The binder covers a helix and a neighbouring strand on S-adenosylmethionine decarboxylase proenzyme from Alphaproteobacteria, a surface that mixes hydrophobic side chains, charges and accessible backbone. Every structure and every effect on binding described here comes from computation, not experiment.

Target sequence: MDLDSKYSKNKYTSLDHFVEENGKIYAGHHYLIDMWNCLYLEDEIKIKDLLMRAAKSAGASVLQVKTHHFGEGQGVSGVAILAESHISIHTWPERSFAAFDIFMCGNTNPELSLDFLTKTFKPKKVDIKKLKRGIIS

Starting minibinder, 63 residues: MSFKEVLKESVKERREKYEFYKDYSDEEIAFLIYNIYRHEYKDYPEILEEIEKQYEEFKKENQ

Here is the predicted structure of the unmutated complex.
């Protein structure tokens, strides 16, 4: 098992934001993150701030952050629209659960966003899927 | 290379590349890496067992 090859550094192009890695060309990585027993599940203001800071941590340019709190005891849905795509969240306080997705193209480092969100939301358990999007090769 | 060695090398590389991690512990940095691998090998129970064992050993060595 060659574990080292999964963390090889990528070369980016600036205009179309596609990357080349190990002979493959693709748009970027898409992370699906499930966080269990984490903080801020109803805190719309904190979520808005943390999504903005997570995006900036990855080197992304934030265009807009929009959130909606569904009512007392209910969740929050939020999206940070970036020049490089997006970060989103939806929370279920009743299940102590938050679903994030992070899709970033271009010269960004989305794993810094994941590390930032994990440290700030403090989940007891995390499940992460990492997908390549737009594979040409 | 064992999974514990992968964690150690990845933590070292991230610290060297990003000042961002200066306020992060080795365990915090390894947590993301561990969870990505755990999902990647979810259908391979013998590999998962080794990943879990080596992650626990990594955490004990970094306290």
């Amino acid at each position: 098992m060659d574990l080292d090859s999964k963390y090889s550094k990528n070369k980016y192009t600036s205009l179309d934001h596609f990357v080349e890695e190990n002979g493959k060309i693709y748009a970027g990585h898409h992370y699906l993150i499930d966080m269990w027993n984490c903080l801020y599940l109803e805190d719309e203001i904190k979520i808005k701030d943390l999504l903005m800071r997570a995006a900036k941590s990855a080197g992304a340019s934030v265009l807009q952050v929009k959130t909606h709190h569904f009512g007392e005891g209910q969740g929050v849905s939020g999206v940070a629209i970036l020049a490089e795509s997006h970060i989103s969240i939806h929370t279920w306080p009743e299940r102590s659960f938050a679903a994030f997705d992070i899709f970033m193209c271009g010269n960004t480092n989305p794993e810094l966003s994941l590390d930032f969100l994990t440290k700030t939301f403090k989940p007891k358990k995390v499940d992460i899927k990492k997908l390549k999007r737009g594979i040409i090769s | 290379m064992s999974f514990k060695e992968v964690l150690k090398e990845s933590v070292k590389e991230r610290r060297e590349k990003y000042e961002f991690y200066k306020d992060y512990s080795d365990e915090e940095i390894a947590f993301l890496i561990y969870n990505i691998y755990r999902h990647e090998y979810k259908d391979y129970p013998e590999i998962l067992e080794e990943i879990e064992k080596q992650y626990e050993e990594f955490k004990k060595e970094n306290q």

The target's helix presents Glu111, Leu112, Leu114, Asp115, Phe116, Thr118 and Lys119, and its strand runs through Val126 and Ile128. Each design is made from, and compared with, the baseline, meaning the best design so far.

## Design 1

Q: Is the Y24N, F31T, I33F variant better than, worse than or the same as the baseline?

A: Far worse, by prediction. In the baseline, binder Tyr24 rests against target Asp115 and Lys119, Phe31 against Thr118 and Val126, and Ile33 against Tyr7. Trading two rings for small polar groups may strip away packing, but the variant has no reliable bound structure to confirm this.

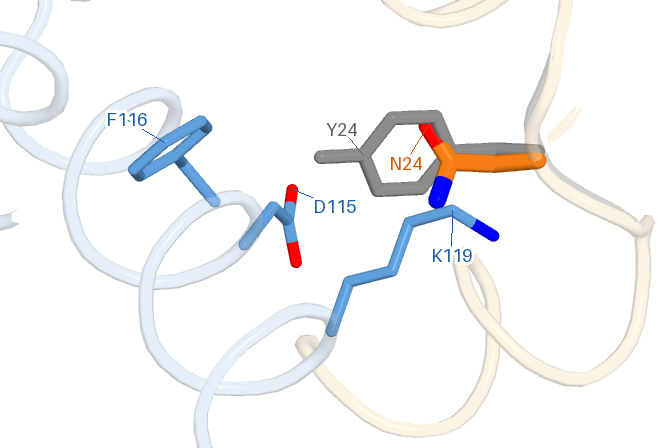
Y24N laid onto the baseline pose, with the old side chain gray, the new one orange, and target Asp115, Phe116 and Lys119 blue. Here and below, any dashes link polar atoms that lie close in one sampled model; the discussion ignores those that don't recur across predictions.

## Design 2

Q: Do R14L, K17D and I36R reduce the binder's hold on the target?

A: Yes, the predicted hold is greatly reduced. Leucine cannot keep binder Arg14's salt bridge to target Glu111, and I36R puts a charge where isoleucine meets target Ile128. Binder Lys17 has no lasting contact. Either mismatch could matter, though the variant's placement is uncertain.

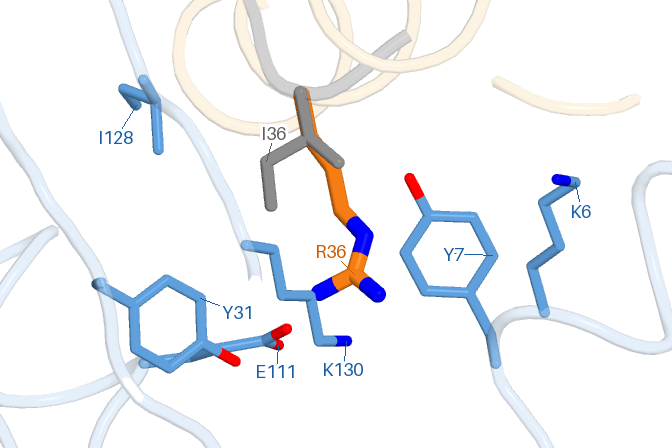
I36R laid onto the baseline pose, with target Tyr31, Glu111, Ile128 and Lys130.

## Design 3

Q: In which direction do I29H and Y37W shift affinity?

A: Downward; predicted affinity drops steeply. Binder Tyr37 touches target Leu3 and Tyr7 and hydrogen-bonds to the Leu3 backbone, while binder Ile29 has no regular partner. Tryptophan is bulkier and lacks the hydroxyl, so it may fit poorly, but no dependable complex emerges.

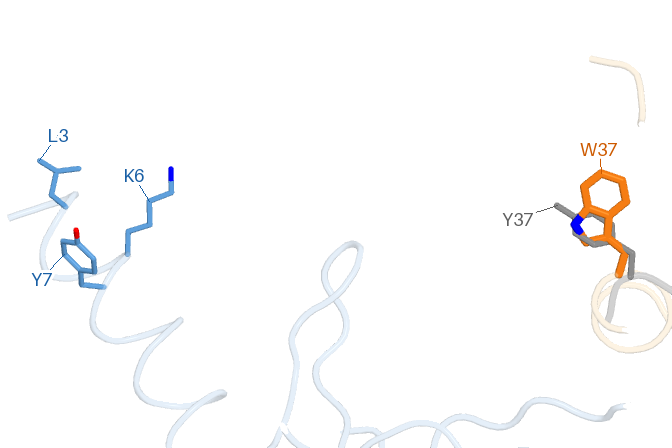
Y37W with target Leu3, Lys6 and Tyr7.

## Design 4

Q: Do Y24F, F31E and I33L compromise binding?

A: Yes, modelled binding is severely compromised. Y24F, beside target Asp115 and Lys119, and I33L, beside target Tyr7, are conservative. F31E replaces the ring covering target Thr118 and Val126 with a charge that is costly to bury. It is the natural suspect, although it is not tested alone and the binding mode is unresolved.

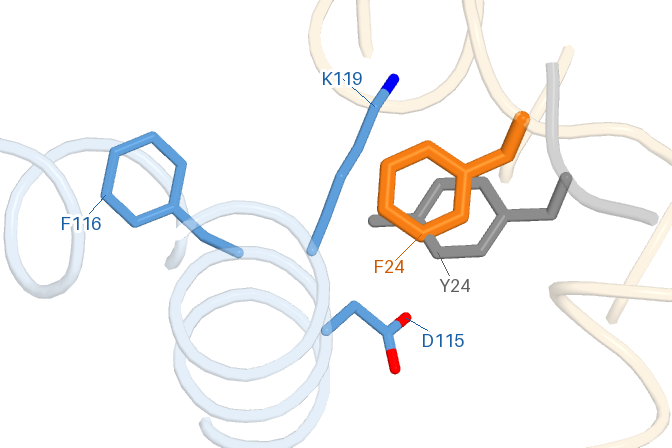
Y24F with target Asp115, Phe116 and Lys119.

## Design 5

Q: Any binding penalty from F3G and F20L?

A: Yes, a large predicted penalty. Binder Phe3 lies on target Leu3, and binder Phe20 nestles among Ser57, Leu112 and Phe116. Glycine removes a side chain and may loosen the first helix, while leucine offers less surface than a ring. The variant cannot be placed confidently.

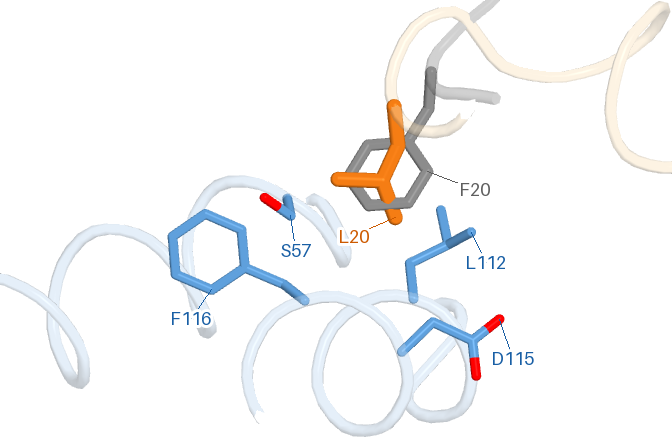
F20L with target Ser57, Leu112, Asp115 and Phe116.

## Design 6

Q: What is the expected affinity change for F20Y with Y37H?

A: A large decrease. F20Y adds a hydroxyl that may not fit among target Ser57, Leu112 and Phe116. Histidine may be too short to keep binder Tyr37's bond to the target's Leu3 backbone. Without a trustworthy structure, both explanations remain tentative.

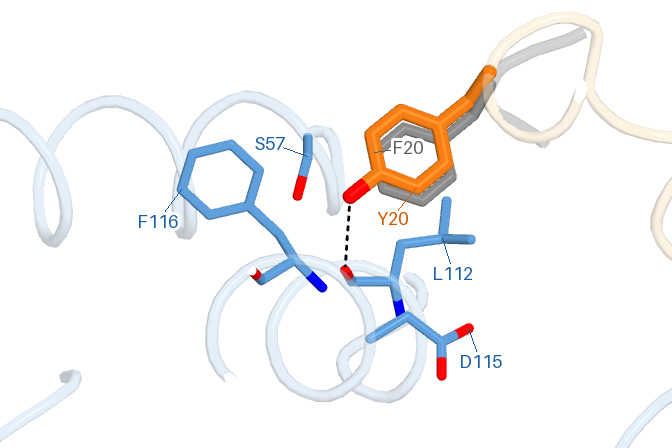
F20Y with target Ser57, Leu112, Asp115 and Phe116.

## Design 7

Q: Does the Y21F, I36L variant bind better than, worse than or the same as the baseline?

A: Far worse, in the prediction. Binder Tyr21 lies against target Leu112 and hydrogen-bonds to Asp115, and phenylalanine lacks its hydroxyl. I36L reshapes the side chain facing target Ile128. These small changes leave no convincing bound arrangement, suggesting that the bond, the shape or both matter.

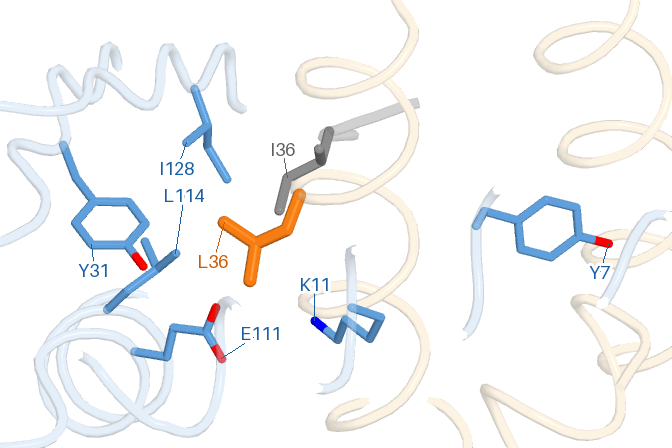
I36L with target Tyr31, Glu111, Leu114 and Ile128.

## Design 8

Q: Do K22N and H39D loosen the binder's hold?

A: No, the predicted hold becomes firmer. Binder position 22 makes no lasting target contact before or after. Asp39, like the histidine it replaces, touches target Ile128 and Lys129, and its negative charge may suit that lysine. Binder Lys42 also comes near Lys129, a possible repulsion, so the contacts explain the gain only partly. Both substitutions join the baseline.

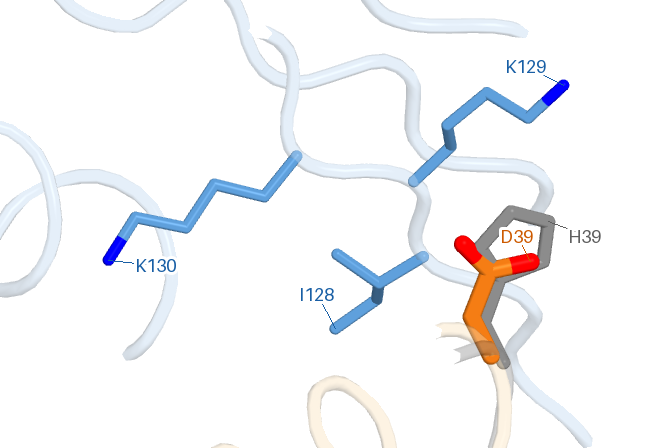
H39D with target Ile128, Lys129 and Lys130.

## Design 9

Q: Which way do D23N, E28W and F31I move affinity?

A: Downward; computed affinity falls sharply. Target Lys119 is held by the backbone of binder Asp23 and by a salt bridge from Glu28. Asparagine could keep the former, but tryptophan cannot supply the latter. F31I also removes the ring over target Thr118 and Val126. Where this variant sits is unclear.

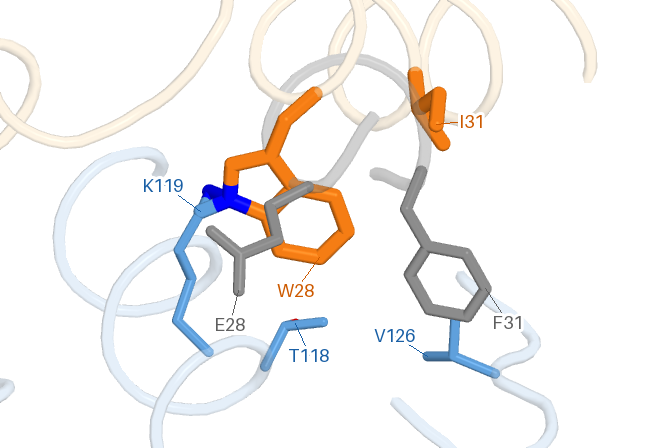
E28W and F31I with target Thr118, Lys119 and Val126.

## Design 10

Q: Is binding compromised by F20Y, F31I and K42R?

A: Yes, predicted binding suffers badly. K42R retains the positive charge near target Lys129, while the other substitutions alter the rings facing target Leu112 and Val126. Disturbed packing is plausible, though no reliable complex is available to inspect.

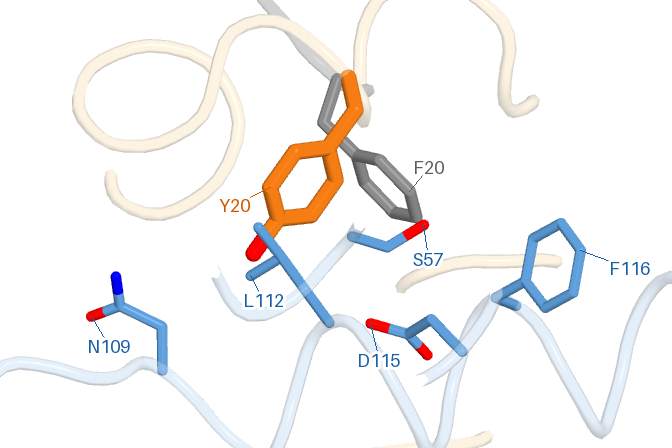
F20Y laid onto the baseline pose, with target Ser57, Asn109, Leu112 and Phe116.

## Design 11

Q: Is there a binding penalty from F20Y, Y21W and D39N?

A: Yes, a heavy one is predicted. Adjacent rings on the binder's second helix grow beside target Leu112, and the tyrosine hydroxyl available to target Asp115 disappears. D39N removes the negative charge beside target Lys129. Crowding or lost polar pairing may be responsible, but the variant's position is uncertain.

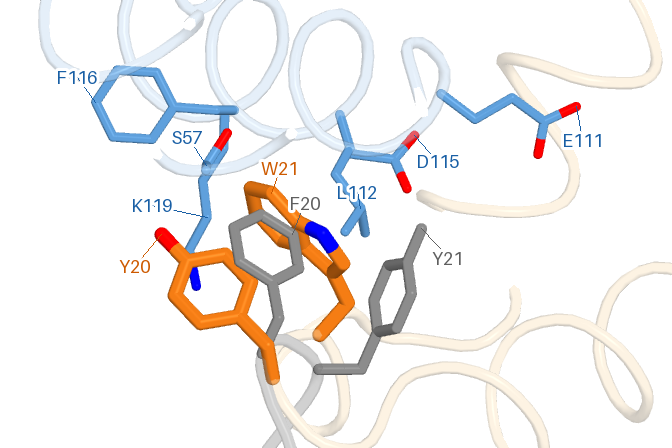
Y21W and F20Y with target Ser57, Leu112, Asp115 and Phe116.

## Design 12

Q: What affinity change is expected from E19P, F20M and D39H?

A: A large decrease. Binder Met20 reaches only target Leu112, giving up Ser57 and Phe116, and binder Tyr18 loses its packing against Asn109. Pro19 has no steady partner but may distort the binder's second helix. His39 gains hydrogen bonds to the target backbone at Ile128 and Lys130, which apparently cannot compensate.

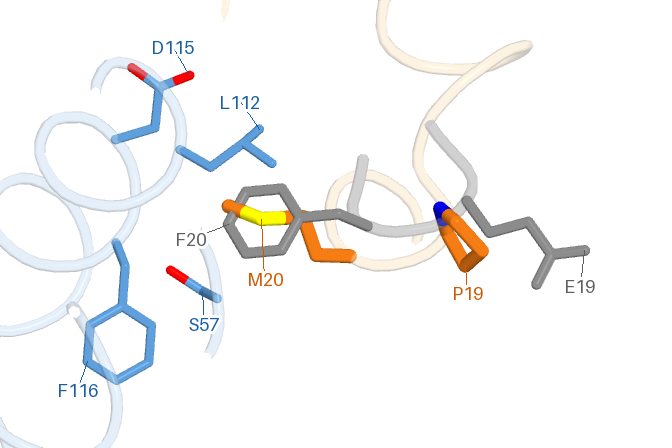
F20M and E19P with target Ser57, Leu112, Asp115 and Phe116.

## Design 13

Q: Is F20M with F31Y better than, worse than or the same as the baseline?

A: Worse, by prediction. Binder Met20 again keeps only target Leu112. Binder Tyr31 gains a hydrogen bond to the target's Val126 backbone but leaves Thr118. Elsewhere, binder Tyr24 bonds to the target's Asp115 backbone and Ile36 reaches Lys130. The lost packing seems to outweigh these additions.

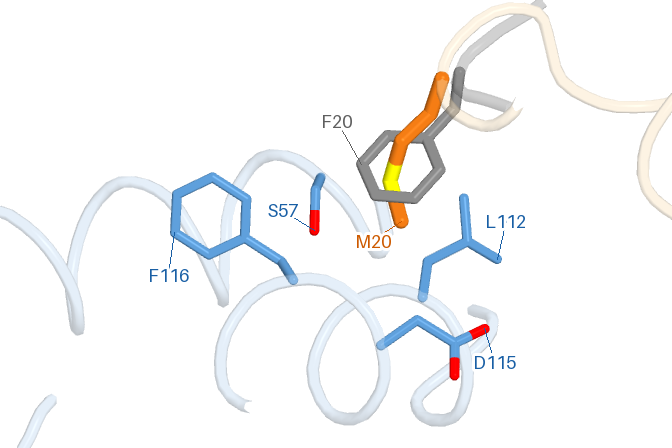
F20M with target Ser57, Leu112, Asp115 and Phe116.

## Design 14

Q: Do E27L, I36F and D39S reduce how well the binder holds on?

A: No, the modelled hold is firmer. On the binder's third helix, Phe36 keeps target Ile128 and extends to the target's Tyr31 and Leu114. Ser39 gives up target Lys129 and hydrogen-bonds to the Ile128 backbone. Position 27 still has no consistent contact.

Binder Arg14 gains a salt bridge to target Asp115, and Tyr24 trades packing against that residue for a bond to its backbone. On the other hand, binder Leu32 leaves target Leu114, Asn35 leaves Ile128, and Arg38 nears the like-charged Lys125. The larger ring and new polar links plausibly outweigh these costs. All three substitutions are carried forward.

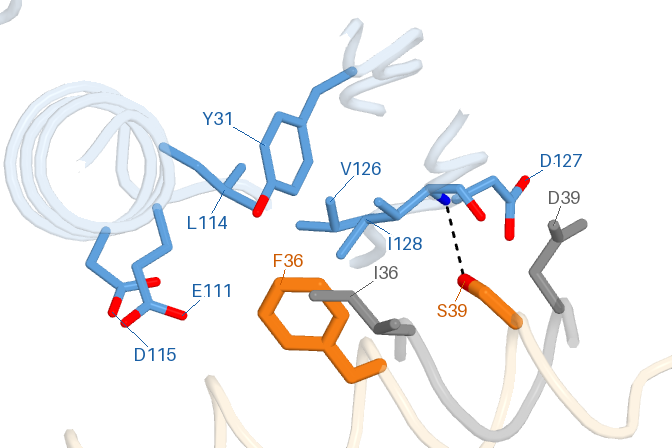
D39S and I36F with target Tyr31, Leu114, Asp127 and Ile128.

## Design 15

Q: In which direction do Y24L, E28S and S39A shift affinity?

A: Downward; predicted affinity drops a long way. Binder Ser28 loses the salt bridge to target Lys119. Leu24 and Ala39 still touch target Lys119 and Ile128 respectively, but lose their hydrogen bonds to the target backbone. Binder Phe20 also slips from target Ser57 and Leu112 toward Lys119, suggesting that these polar links collectively help position the binder.

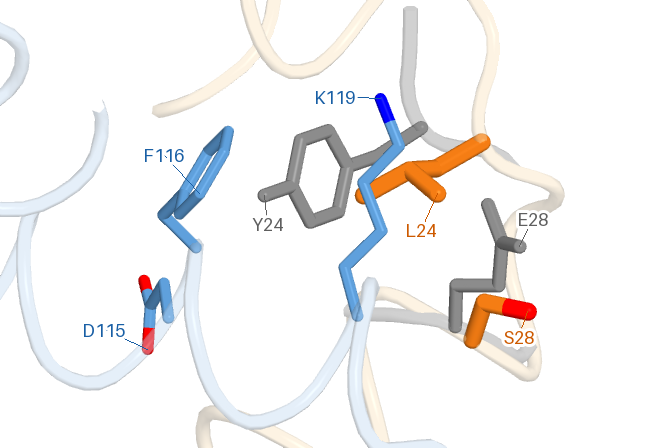
Y24L and E28S with target Asp115, Phe116 and Lys119.

## Design 16

Q: Do Y24F and L32V compromise binding?

A: They don't; they are predicted to strengthen it. Binder Phe24 gives up the backbone hydrogen bond to target Asp115 but lies against both Asp115 and Lys119. Val32, though smaller than leucine, adds target Leu114 to its contacts with Asp115 and Thr118. Binder Glu28 gains packing against target Lys119, and Phe36 against Lys130, suggesting a closer fit. Both substitutions are kept. Y24F also appears in design 4, so its companions may explain that loss, although the baseline differs.

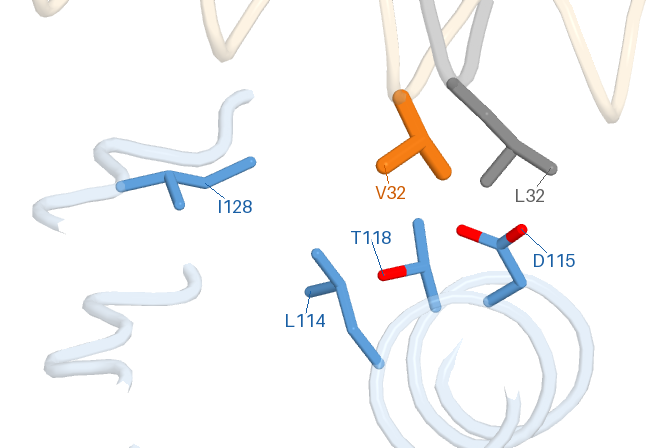
L32V with target Leu114, Asp115, Thr118 and Ile128.

## The resulting binder

Design 16 is the best overall and is predicted to bind far better than the start. Relative to the starting sequence, it carries K22N, Y24F, E27L, L32V, I36F and H39S.

Final sequence: MSFKEVLKESVKERREKYEFYNDFSDLEIAFVIYNFYRSEYKDYPEILEEIEKQYEEFKKENQ

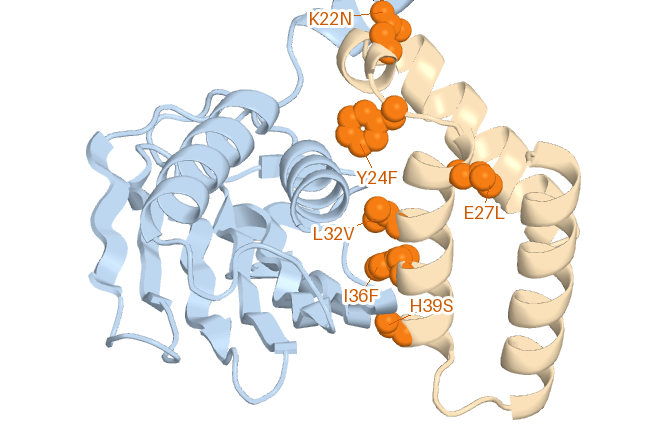
The whole final complex, with the target pale blue, the binder pale orange, and side chains that differ from the start as orange spheres.

## What the predictions favor

Because the substitutions come in groups, preferences at single positions are inferences.

Along the target's helix, the predictions favor binder Phe20 against Ser57, Leu112 and Phe116, with Tyr18 nearby at target Asn109. They also favor partners for the target's charges: Tyr21 and Arg14 for Asp115, and Glu28 and the Asp23 backbone for Lys119. An aromatic ring suits binder position 24, where the hydroxyl appears dispensable alongside a compact Val32.

Along the target's strand, they favor binder Phe31 over Val126 and neighbouring Thr118, and a broad hydrophobic ring at position 36 over Ile128. Binder Arg38 pairs with target Asp127, and both it and the small, polar Ser39 hydrogen-bond to the strand's backbone.

The predictions argue against replacing binder Phe20 or Phe31, removing the partners of target Asp115 and Lys119, or putting a charge at binder position 31 or 36. An extra hydrogen bond does not appear to repay the loss of aromatic packing on this surface.